Tuning a minibinder against a bacterial four helix bundle protein

The target was a four helix bundle protein from unclassified Acidobacteriota, and the sequence used may represent just one domain of it. The binding site lay mostly on helices, where a patch of nonpolar side chains was bordered by lysines, arginines and a few acidic residues.

Target sequence: MGEEAELLKARSMKFALDVCALIKQLPYEEPGPTVRRQLAKSSTSVAFNYRAACRGRSHAEYTAKIGVVAEESDETLGWLECIEAAKLISQTKLADLLQEAKELCAIFSASYGTARRKEGGNSR

The starting design, a minibinder of 89 residues: SEARAADENGANLEPELVELLVGLAEAGQEEVEELAKNKKAKRSLKIFDFKILLANAEKLLKVFGGNPEVGKAAEKWRAAARKYLKEAQ

Computed backbone of the complex, before any changes:
Amino acid sequence: MGEEAELLKARSMKFALDVCALIKQLPYEEPGPTVRRQLAKSSTSVAFNYRAACRGRSHAEYTAKIGVVAEESDETLGWLECIEAAKLISQTKLADLLQEAKELCAIFSASYGTARRKEGGNSR
Amino acid sequence: SEARAADENGANLEPELVELLVGLAEAGQEEVEELAKNKKAKRSLKIFDFKILLANAEKLLKVFGGNPEVGKAAEKWRAAARKYLKEAQ
Repeated sequence: MGEEAELLKARSMKFALDVCALIKQLPYEEPGPTVRRQLAKSSTSVAFNYRAACRGRSHAEYTAKIGVVAEESDETLGWLECIEAAKLISQTKLADLLQEAKELCAIFSASYGTARRKEGGNSR
Repeated sequence: SEARAADENGANLEPELVELLVGLAEAGQEEVEELAKNKKAKRSLKIFDFKILLANAEKLLKVFGGNPEVGKAAEKWRAAARKYLKEAQ
């Protein structure tokens, strides 16, 4: 958690910057502005909330915050998939970022699942 | 013919995006300072992390630094990252 958490904090910050840079390429007409606003919010929220989760003083606080991270990473992935489906940005420019979004979403979903099991005890 | 200059250096950003980017820069500076205070981390790992955080600050400046608020916050982040990377090396 310690060393991996430090790397994930920096990685999620880079991800937010990469998303914000990518969405500059969205068109000026709708849906470009709407997708731009939503992605900027959700991707930066991943970074902010992951930092907050790491600074939490209790396991309950960590679990709540990592749950938000998992939700925001999933929303970010969803908007990138919308960009792909609507062909608003070329696949070549989108591919690496889309893959990173999938990887982070999987990481944070697993982290939340683990935290939930430890917090409440995972009944069988 | 295809590239538009409207958002190239970030001079014409919506206020909400500016707020988010300034917040990200402030978080980045805070992260650098926390890493610098961490006496338990291996020196080589700290150098690696400082380089990533510096690269992040530089990207924020490159893409969005034309906005005065983002530029100011990103410069503070970059300055802190440069300082502590130099001290760790």

The binder met this site mainly with its second and third helices. Its Leu20, Leu21, Leu24 and Leu60 covered a patch that included target Met13, Leu17, Cys20, Ala40 and Phe48, while its glutamates paired with target Lys9, Arg37, Lys41, Arg51 and Arg55.

All structures and outcomes here were computed, and none was measured in an experiment. Each variant was made from the best design so far, the incumbent, and compared with it.

1. In the Leu20Ile variant, predicted recognition of the target was poorer. Like leucine, isoleucine at this helix 2 position rested on target Ala40 and Lys41. Further along the helix, however, binder Glu30 lost its salt bridges to target Arg51 and Arg55, although binder Glu16 gained one to target Arg37. Isoleucine branches close to the backbone, which may have changed how the helix sat on the target.

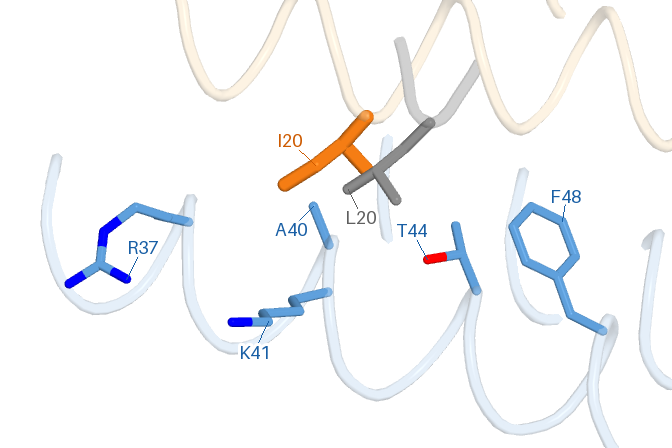
Leu20Ile, with the old side chain in gray, the new one in orange, and target Arg37, Ala40, Lys41, Thr44 and Phe48 in blue. Throughout, dashed lines are the polar contacts of just the one model drawn; the text goes by what most predictions agree on, which may be fewer bonds.

2. With Leu20Trp/Asn56Asp, the design ranked far below the incumbent as a predicted binder. Leu20 had lain against target Ala40 and Lys41, while Asn56 on helix 3 had hydrogen bonded to the backbone of target Ala10. The variant could not be placed reliably on the target, leaving no new contacts to inspect. Tryptophan adds bulk and aspartate lacks asparagine's hydrogen bond donor, so either or both could have been responsible.

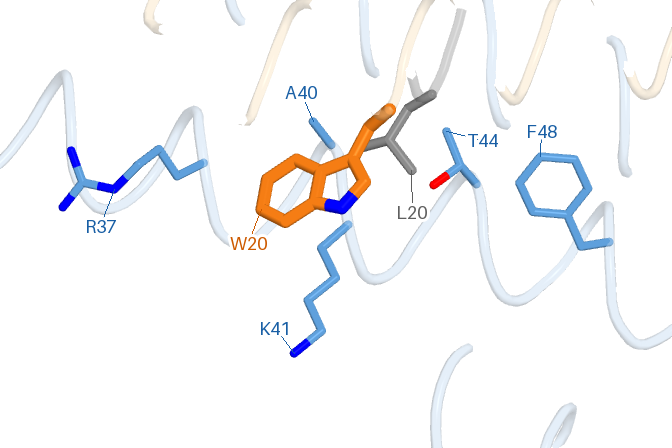
Leu20Trp beside target Arg37, Ala40, Lys41, Thr44 and Phe48.

3. In the Glu14Arg variant, the modelled interaction with the target was greatly weakened. Glu14, in the loop before helix 2, had formed a salt bridge with target Arg37, and with its charge reversed no dependable binding arrangement emerged. A plausible cause was repulsion between the new arginine and this basic stretch of the target.

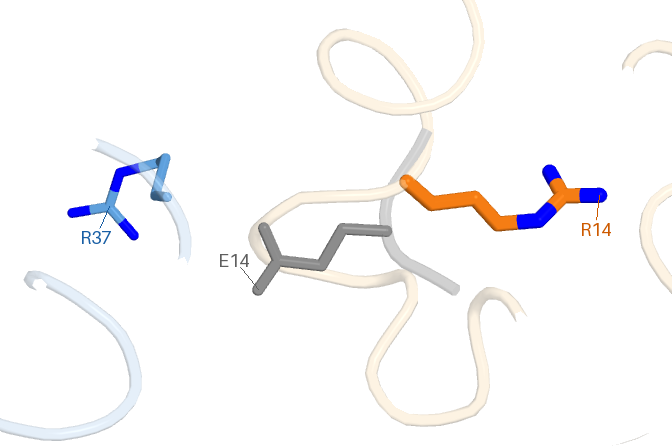
Glu14Arg next to target Arg37.

4. In the Leu21Ala variant, recognition of the target was predicted to be much poorer. Leu21 on helix 2 had pressed against target Cys20, whereas the alanine version had no convincing position on the target. Removing most of the side chain may have left a gap in the nonpolar interface or loosened the binder's own packing.

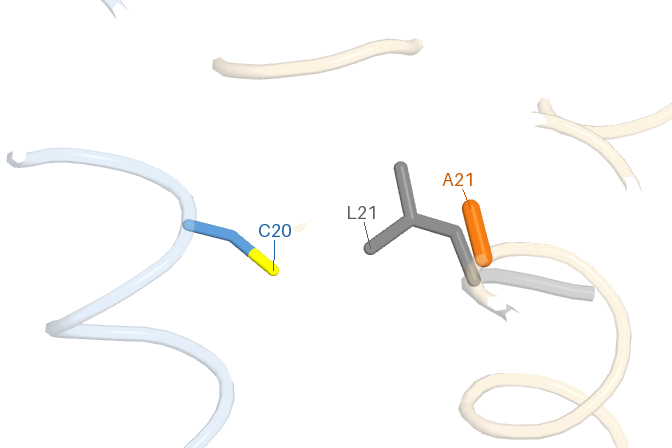
Leu21Ala next to target Cys20.

5. With Ala27Met/Glu34Gln, both on helix 2, the design fell below the incumbent in predicted binding. Methionine kept alanine's contact with target Arg51 and also reached target Met13, Ala47 and Phe48. Glutamine, meanwhile, replaced salt bridges to target Arg51 and Arg55 with a hydrogen bond to Arg51. The lost charge pairing may have outweighed the added packing, but neither mutation was tested alone.

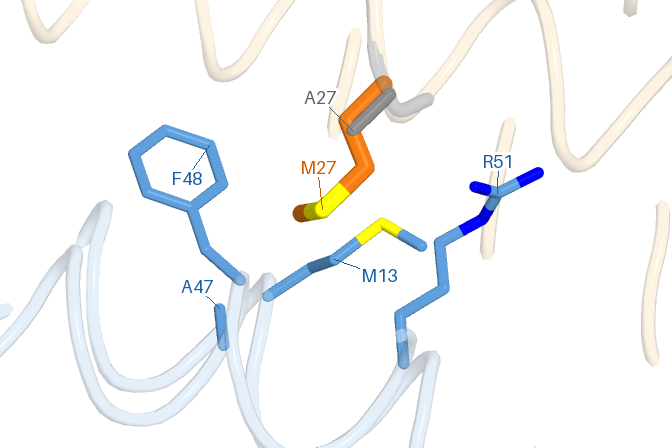
Ala27Met among target Met13, Ala47, Phe48 and Arg51.

6. In the Phe48Arg variant, the predicted interaction was greatly strengthened, and this design became the incumbent. The binder's Phe48, on helix 3, had leaned on target Leu7. Arginine kept that contact and added a hydrogen bond to the backbone of target Glu3. Its long stem and positive tip probably suited a spot where a leucine sat among glutamates.

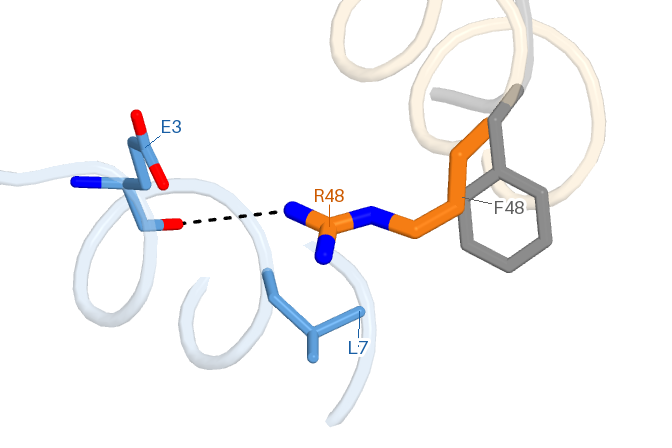
Binder mutation Phe48Arg with target Glu3 and Leu7.

7. In the Leu60Met variant, computed recognition of the target was better, and Met60 was carried forward with Arg48. Old and new side chains both reached from helix 3 to target Leu17. Elsewhere, the binder's own Leu17 came to touch target Cys20, while binder Glu31 lost packing against target Met13 and Arg51. The more flexible methionine may have let the helices settle differently, though the contacts offered no clear explanation.

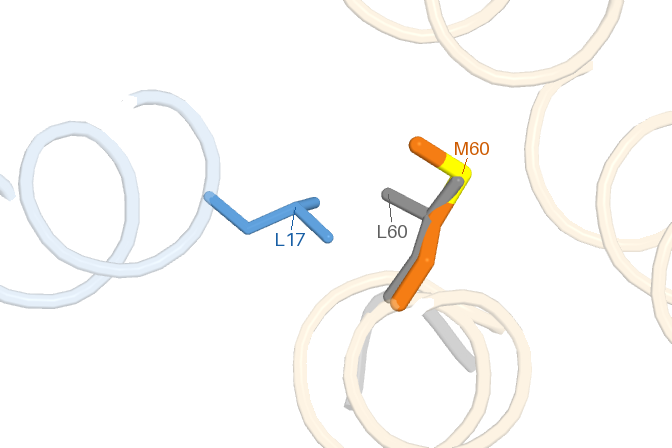
Leu60Met against target Leu17.

8. With Asn56Arg, the design was predicted to bind far less well than the incumbent. Arginine retained the hydrogen bond to the backbone of target Ala10 and the packing against target Lys14 and Leu17. Earlier in helix 3, though, Ile52 lost contact with target Ala10, and Arg48 lost its hydrogen bond to target Glu3. The larger side chain may have nudged the helix, and it also put a positive charge beside a target lysine.

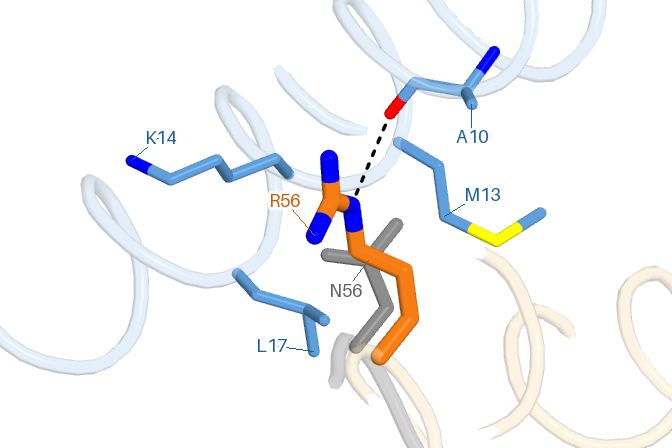
Asn56Arg among target Ala10, Met13, Lys14 and Leu17.

9. In the Asp49Phe variant, the modelled interaction was preserved, and the incumbent stayed. Asp49 on helix 3 had sat near the similarly charged target Glu6. Phenylalanine removed that pairing and lay against target Glu6 and Ala10, but binder Arg48 lost its hydrogen bond to target Glu3. The gains and losses may have cancelled out.

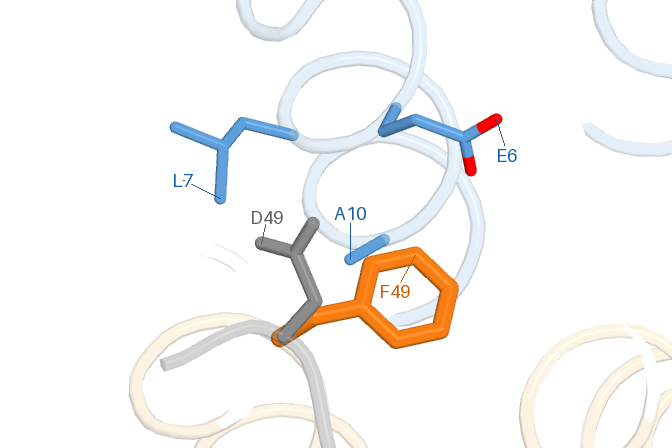
Asp49Phe with target Glu6, Leu7 and Ala10.

10. In the Ala27Trp/Phe64Ala variant, predicted recognition was intact, and neither mutation was kept. On helix 2, tryptophan spread over target Met13, Ala47, Phe48 and Arg51, where alanine had made only glancing contact. On helix 3, Ala64 gave up phenylalanine's packing against target Cys20 and Ala21 and merely brushed target Lys24. Binder Leu24 also traded target Met13 and Leu17 for Thr44. The mutations could have offset each other, or each could have mattered little.

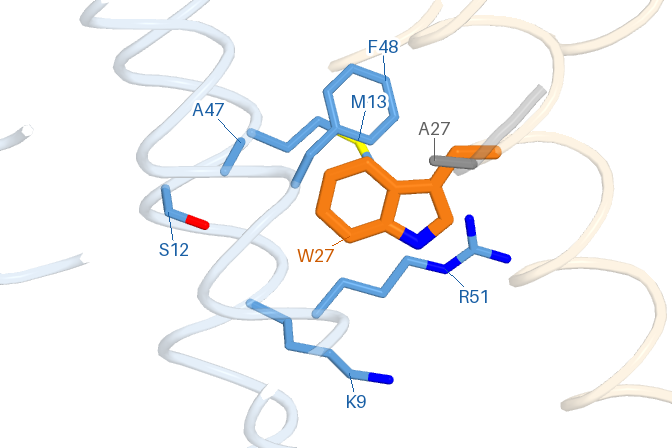
Ala27Trp near target Lys9, Ser12, Met13, Ala47, Phe48 and Arg51.

11. With Leu20Trp/Glu31Asp, the design ranked below the incumbent in expected binding. Both helix 2 positions kept their main partners: Trp20 touched target Ala40, Lys41 and Thr44, and Asp31 formed salt bridges with target Lys9 and Arg51, though it no longer packed against Lys9. Binder Leu21, Leu24 and Glu34 lost their links to target Cys20, Leu17 and Arg51, respectively. Extra bulk at one position or shorter reach at the other may have disturbed the helix.

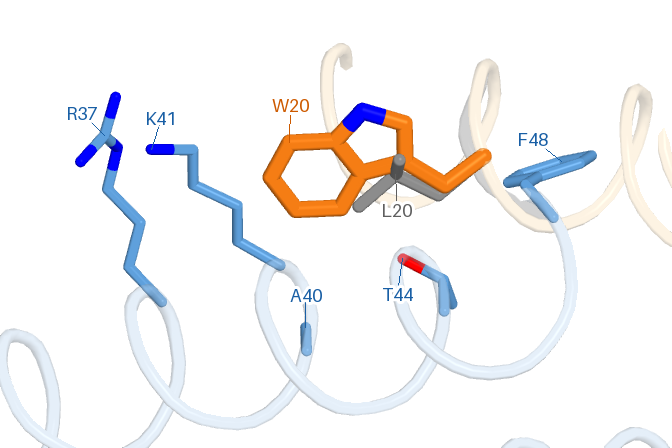
Leu20Trp with target Arg37, Ala40, Lys41, Thr44 and Phe48.

12. In the Glu2Lys variant, the computed interaction was about the same, and the incumbent remained. Glu2 on helix 1 had no consistent target partner, and lysine only grazed target Glu29. The position was probably too peripheral for its charge to matter.

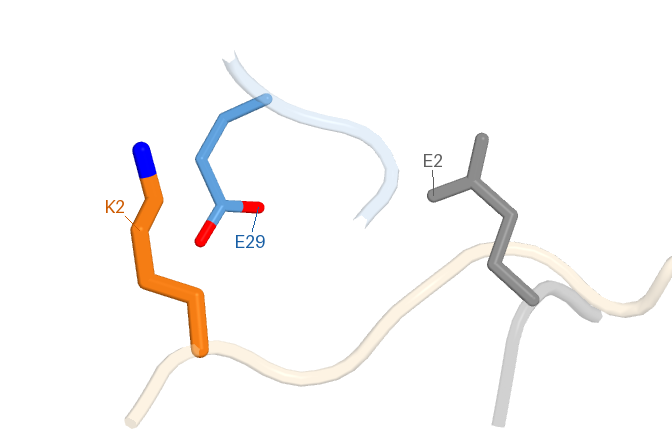
Glu2Lys near target Glu29, with the old binder laid onto the new pose.

13. In the Asp49Phe/Val63Glu variant, predicted recognition was better, and both helix 3 mutations joined the incumbent. Glu63 kept valine's contact with target Ala21 and its backbone hydrogen bond to target Lys24, and added a salt bridge to that lysine. Phe49 replaced a like-charge pairing with packing against target Glu3, Glu6 and Leu7. Since Asp49Phe alone had been neutral on the same incumbent, the gain pointed to Val63Glu and plausibly its salt bridge, although it may have depended on having Phe49 present.

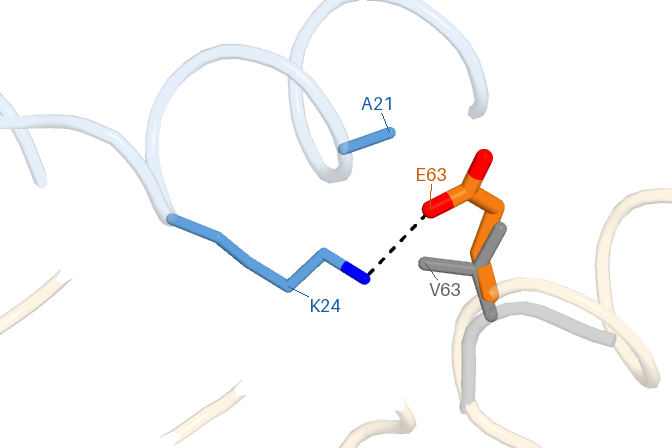
Val63Glu with target Ala21 and Lys24.

14. With Arg4Leu, the design ranked alongside the incumbent as a predicted binder and was not adopted. Arg4 on helix 1 had rested on target Gln25 and hydrogen bonded to its backbone, while leucine only skimmed target Tyr28. Those contacts at the edge of the site apparently contributed little.

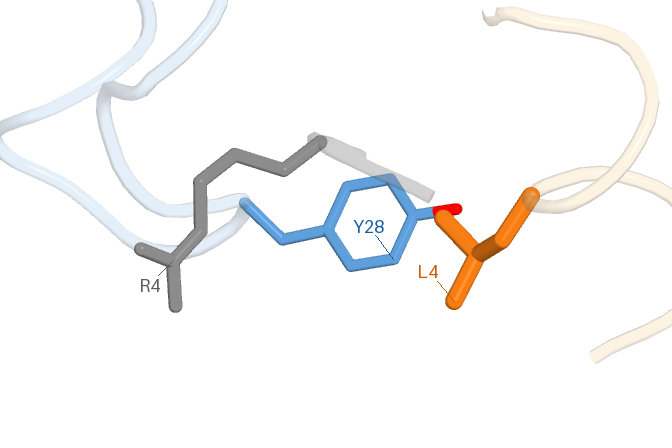
Arg4Leu near target Tyr28, with the old binder superimposed on the new pose.

15. In the Phe64Asp variant, the predicted interaction was preserved, and the incumbent kept Phe64. The ring on helix 3 had covered target Cys20, Ala21 and Lys24. Aspartate formed a salt bridge with that lysine instead, and binder Trp77 on helix 4 gained contact with target Leu17. Charge pairing may have made up for the lost packing.

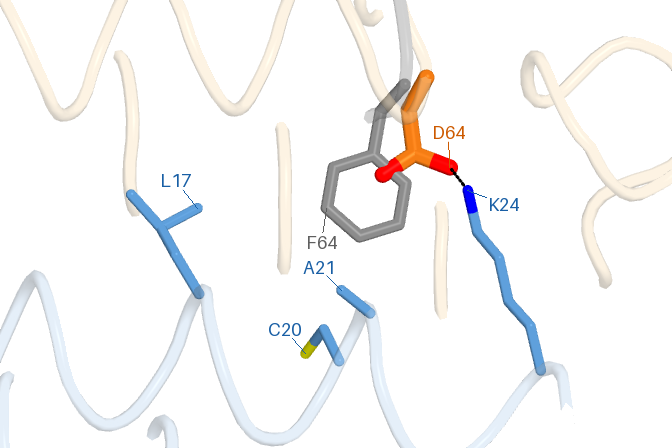
Phe64Asp beside target Leu17, Cys20, Ala21 and Lys24.

16. In the Glu2Ala variant, modelled recognition was intact, and the incumbent was unchanged. Neither side chain made lasting contact with the target, which agreed with the tolerance for lysine at this helix 1 position.

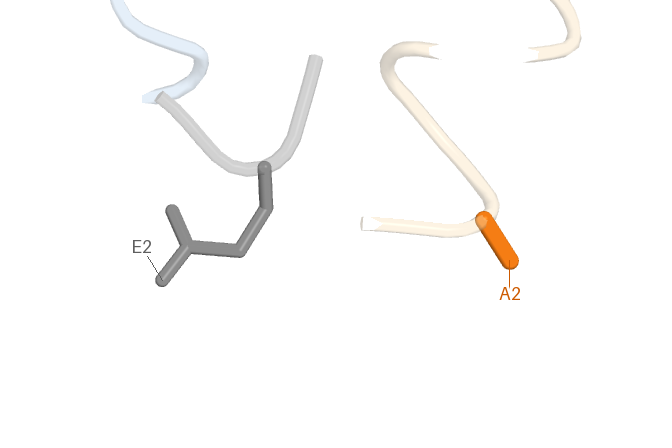
Glu2Ala, with the old binder laid onto the new pose and no target residue close enough to draw.

17. With Glu14Ser, expected binding was level with the incumbent's, and Glu14 stayed. In the incumbent, this loop glutamate paired with target Arg36. Serine found no regular partner, and binder Glu8 lost its backbone hydrogen bond to target Lys24. The salt bridge thus seemed dispensable, suggesting that Glu14Arg had suffered from the arginine it introduced, although that mutation was made on an earlier incumbent.

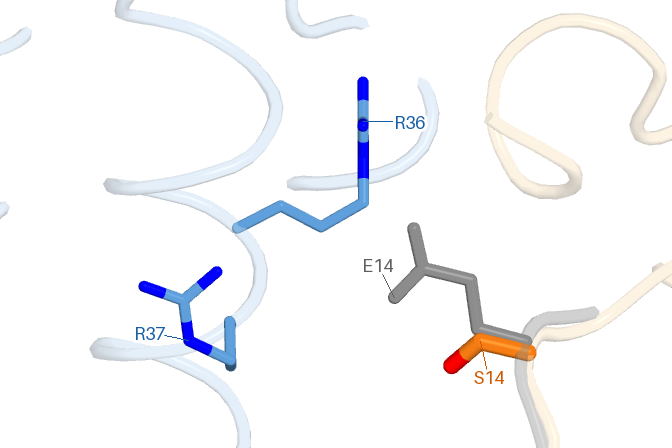
Glu14Ser near target Arg36 and Arg37.

18. In the Asp7Tyr variant, the computed interaction was preserved, and the mutation was not kept. Asp7, in the same loop, had scarcely reached target Lys24. Tyrosine lay against target Lys24 and Arg36 and hydrogen bonded to the arginine. The contacts did not explain why this brought no gain.

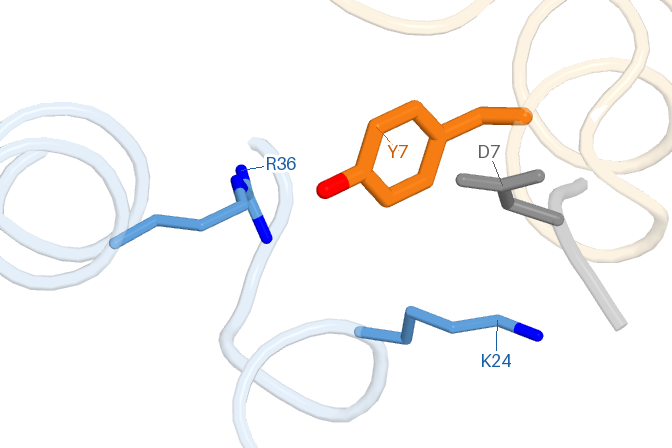
Asp7Tyr with target Lys24 and Arg36.

The best design overall was variant 13, carrying Phe48Arg/Asp49Phe/Leu60Met/Val63Glu, all on helix 3. It ranked far above the start in predicted binding, and its interface was modelled with confidence.

Final sequence: SEARAADENGANLEPELVELLVGLAEAGQEEVEELAKNKKAKRSLKIRFFKILLANAEKMLKEFGGNPEVGKAAEKWRAAARKYLKEAQ

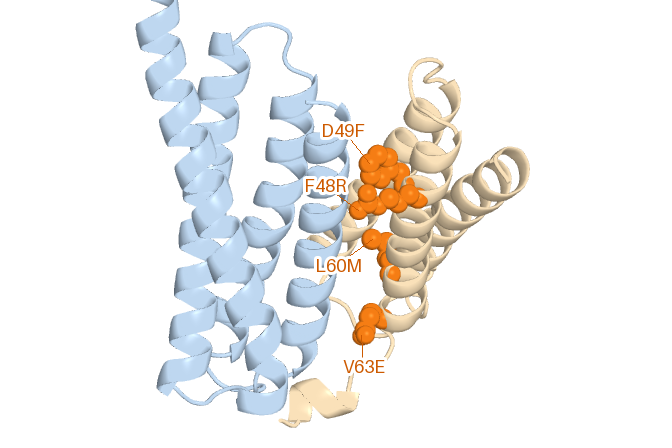
The final complex, with the target in pale blue, the binder in pale orange, and side chains that differ from the start as orange spheres.

The predictions favored a binder with a nonpolar center and charges matched to the target's rim. On helix 2, that meant leucine at position 21 against target Cys20 and at position 20 against target Ala40, Lys41 and Thr44. Binder Leu24 covered target Met13, Leu17 and Phe48, though it was never varied. Binder Glu30, Glu31 and Glu34 met the basic group of target Lys9, Arg51 and Arg55, but their individual contributions were not isolated.

On helix 3, the predictions favored arginine at position 48 by target Glu3 and Leu7, with a salt bridge to Glu3 in the final model. They also favored a compact asparagine at 56 by the backbone of target Ala10, methionine at 60 against target Leu17, and glutamate at 63 by target Lys24, the last tested only with phenylalanine at 49.

The choices to avoid, by the same predictions, were arginine at binder position 14 or 56, alanine at 21 and isoleucine at 20. Tryptophan at 20 was also suspect, although it appeared only in pairs. Binder positions 2, 4, 7 and 64 tolerated the replacements tried, and extra contacts alone did not guarantee better predicted binding.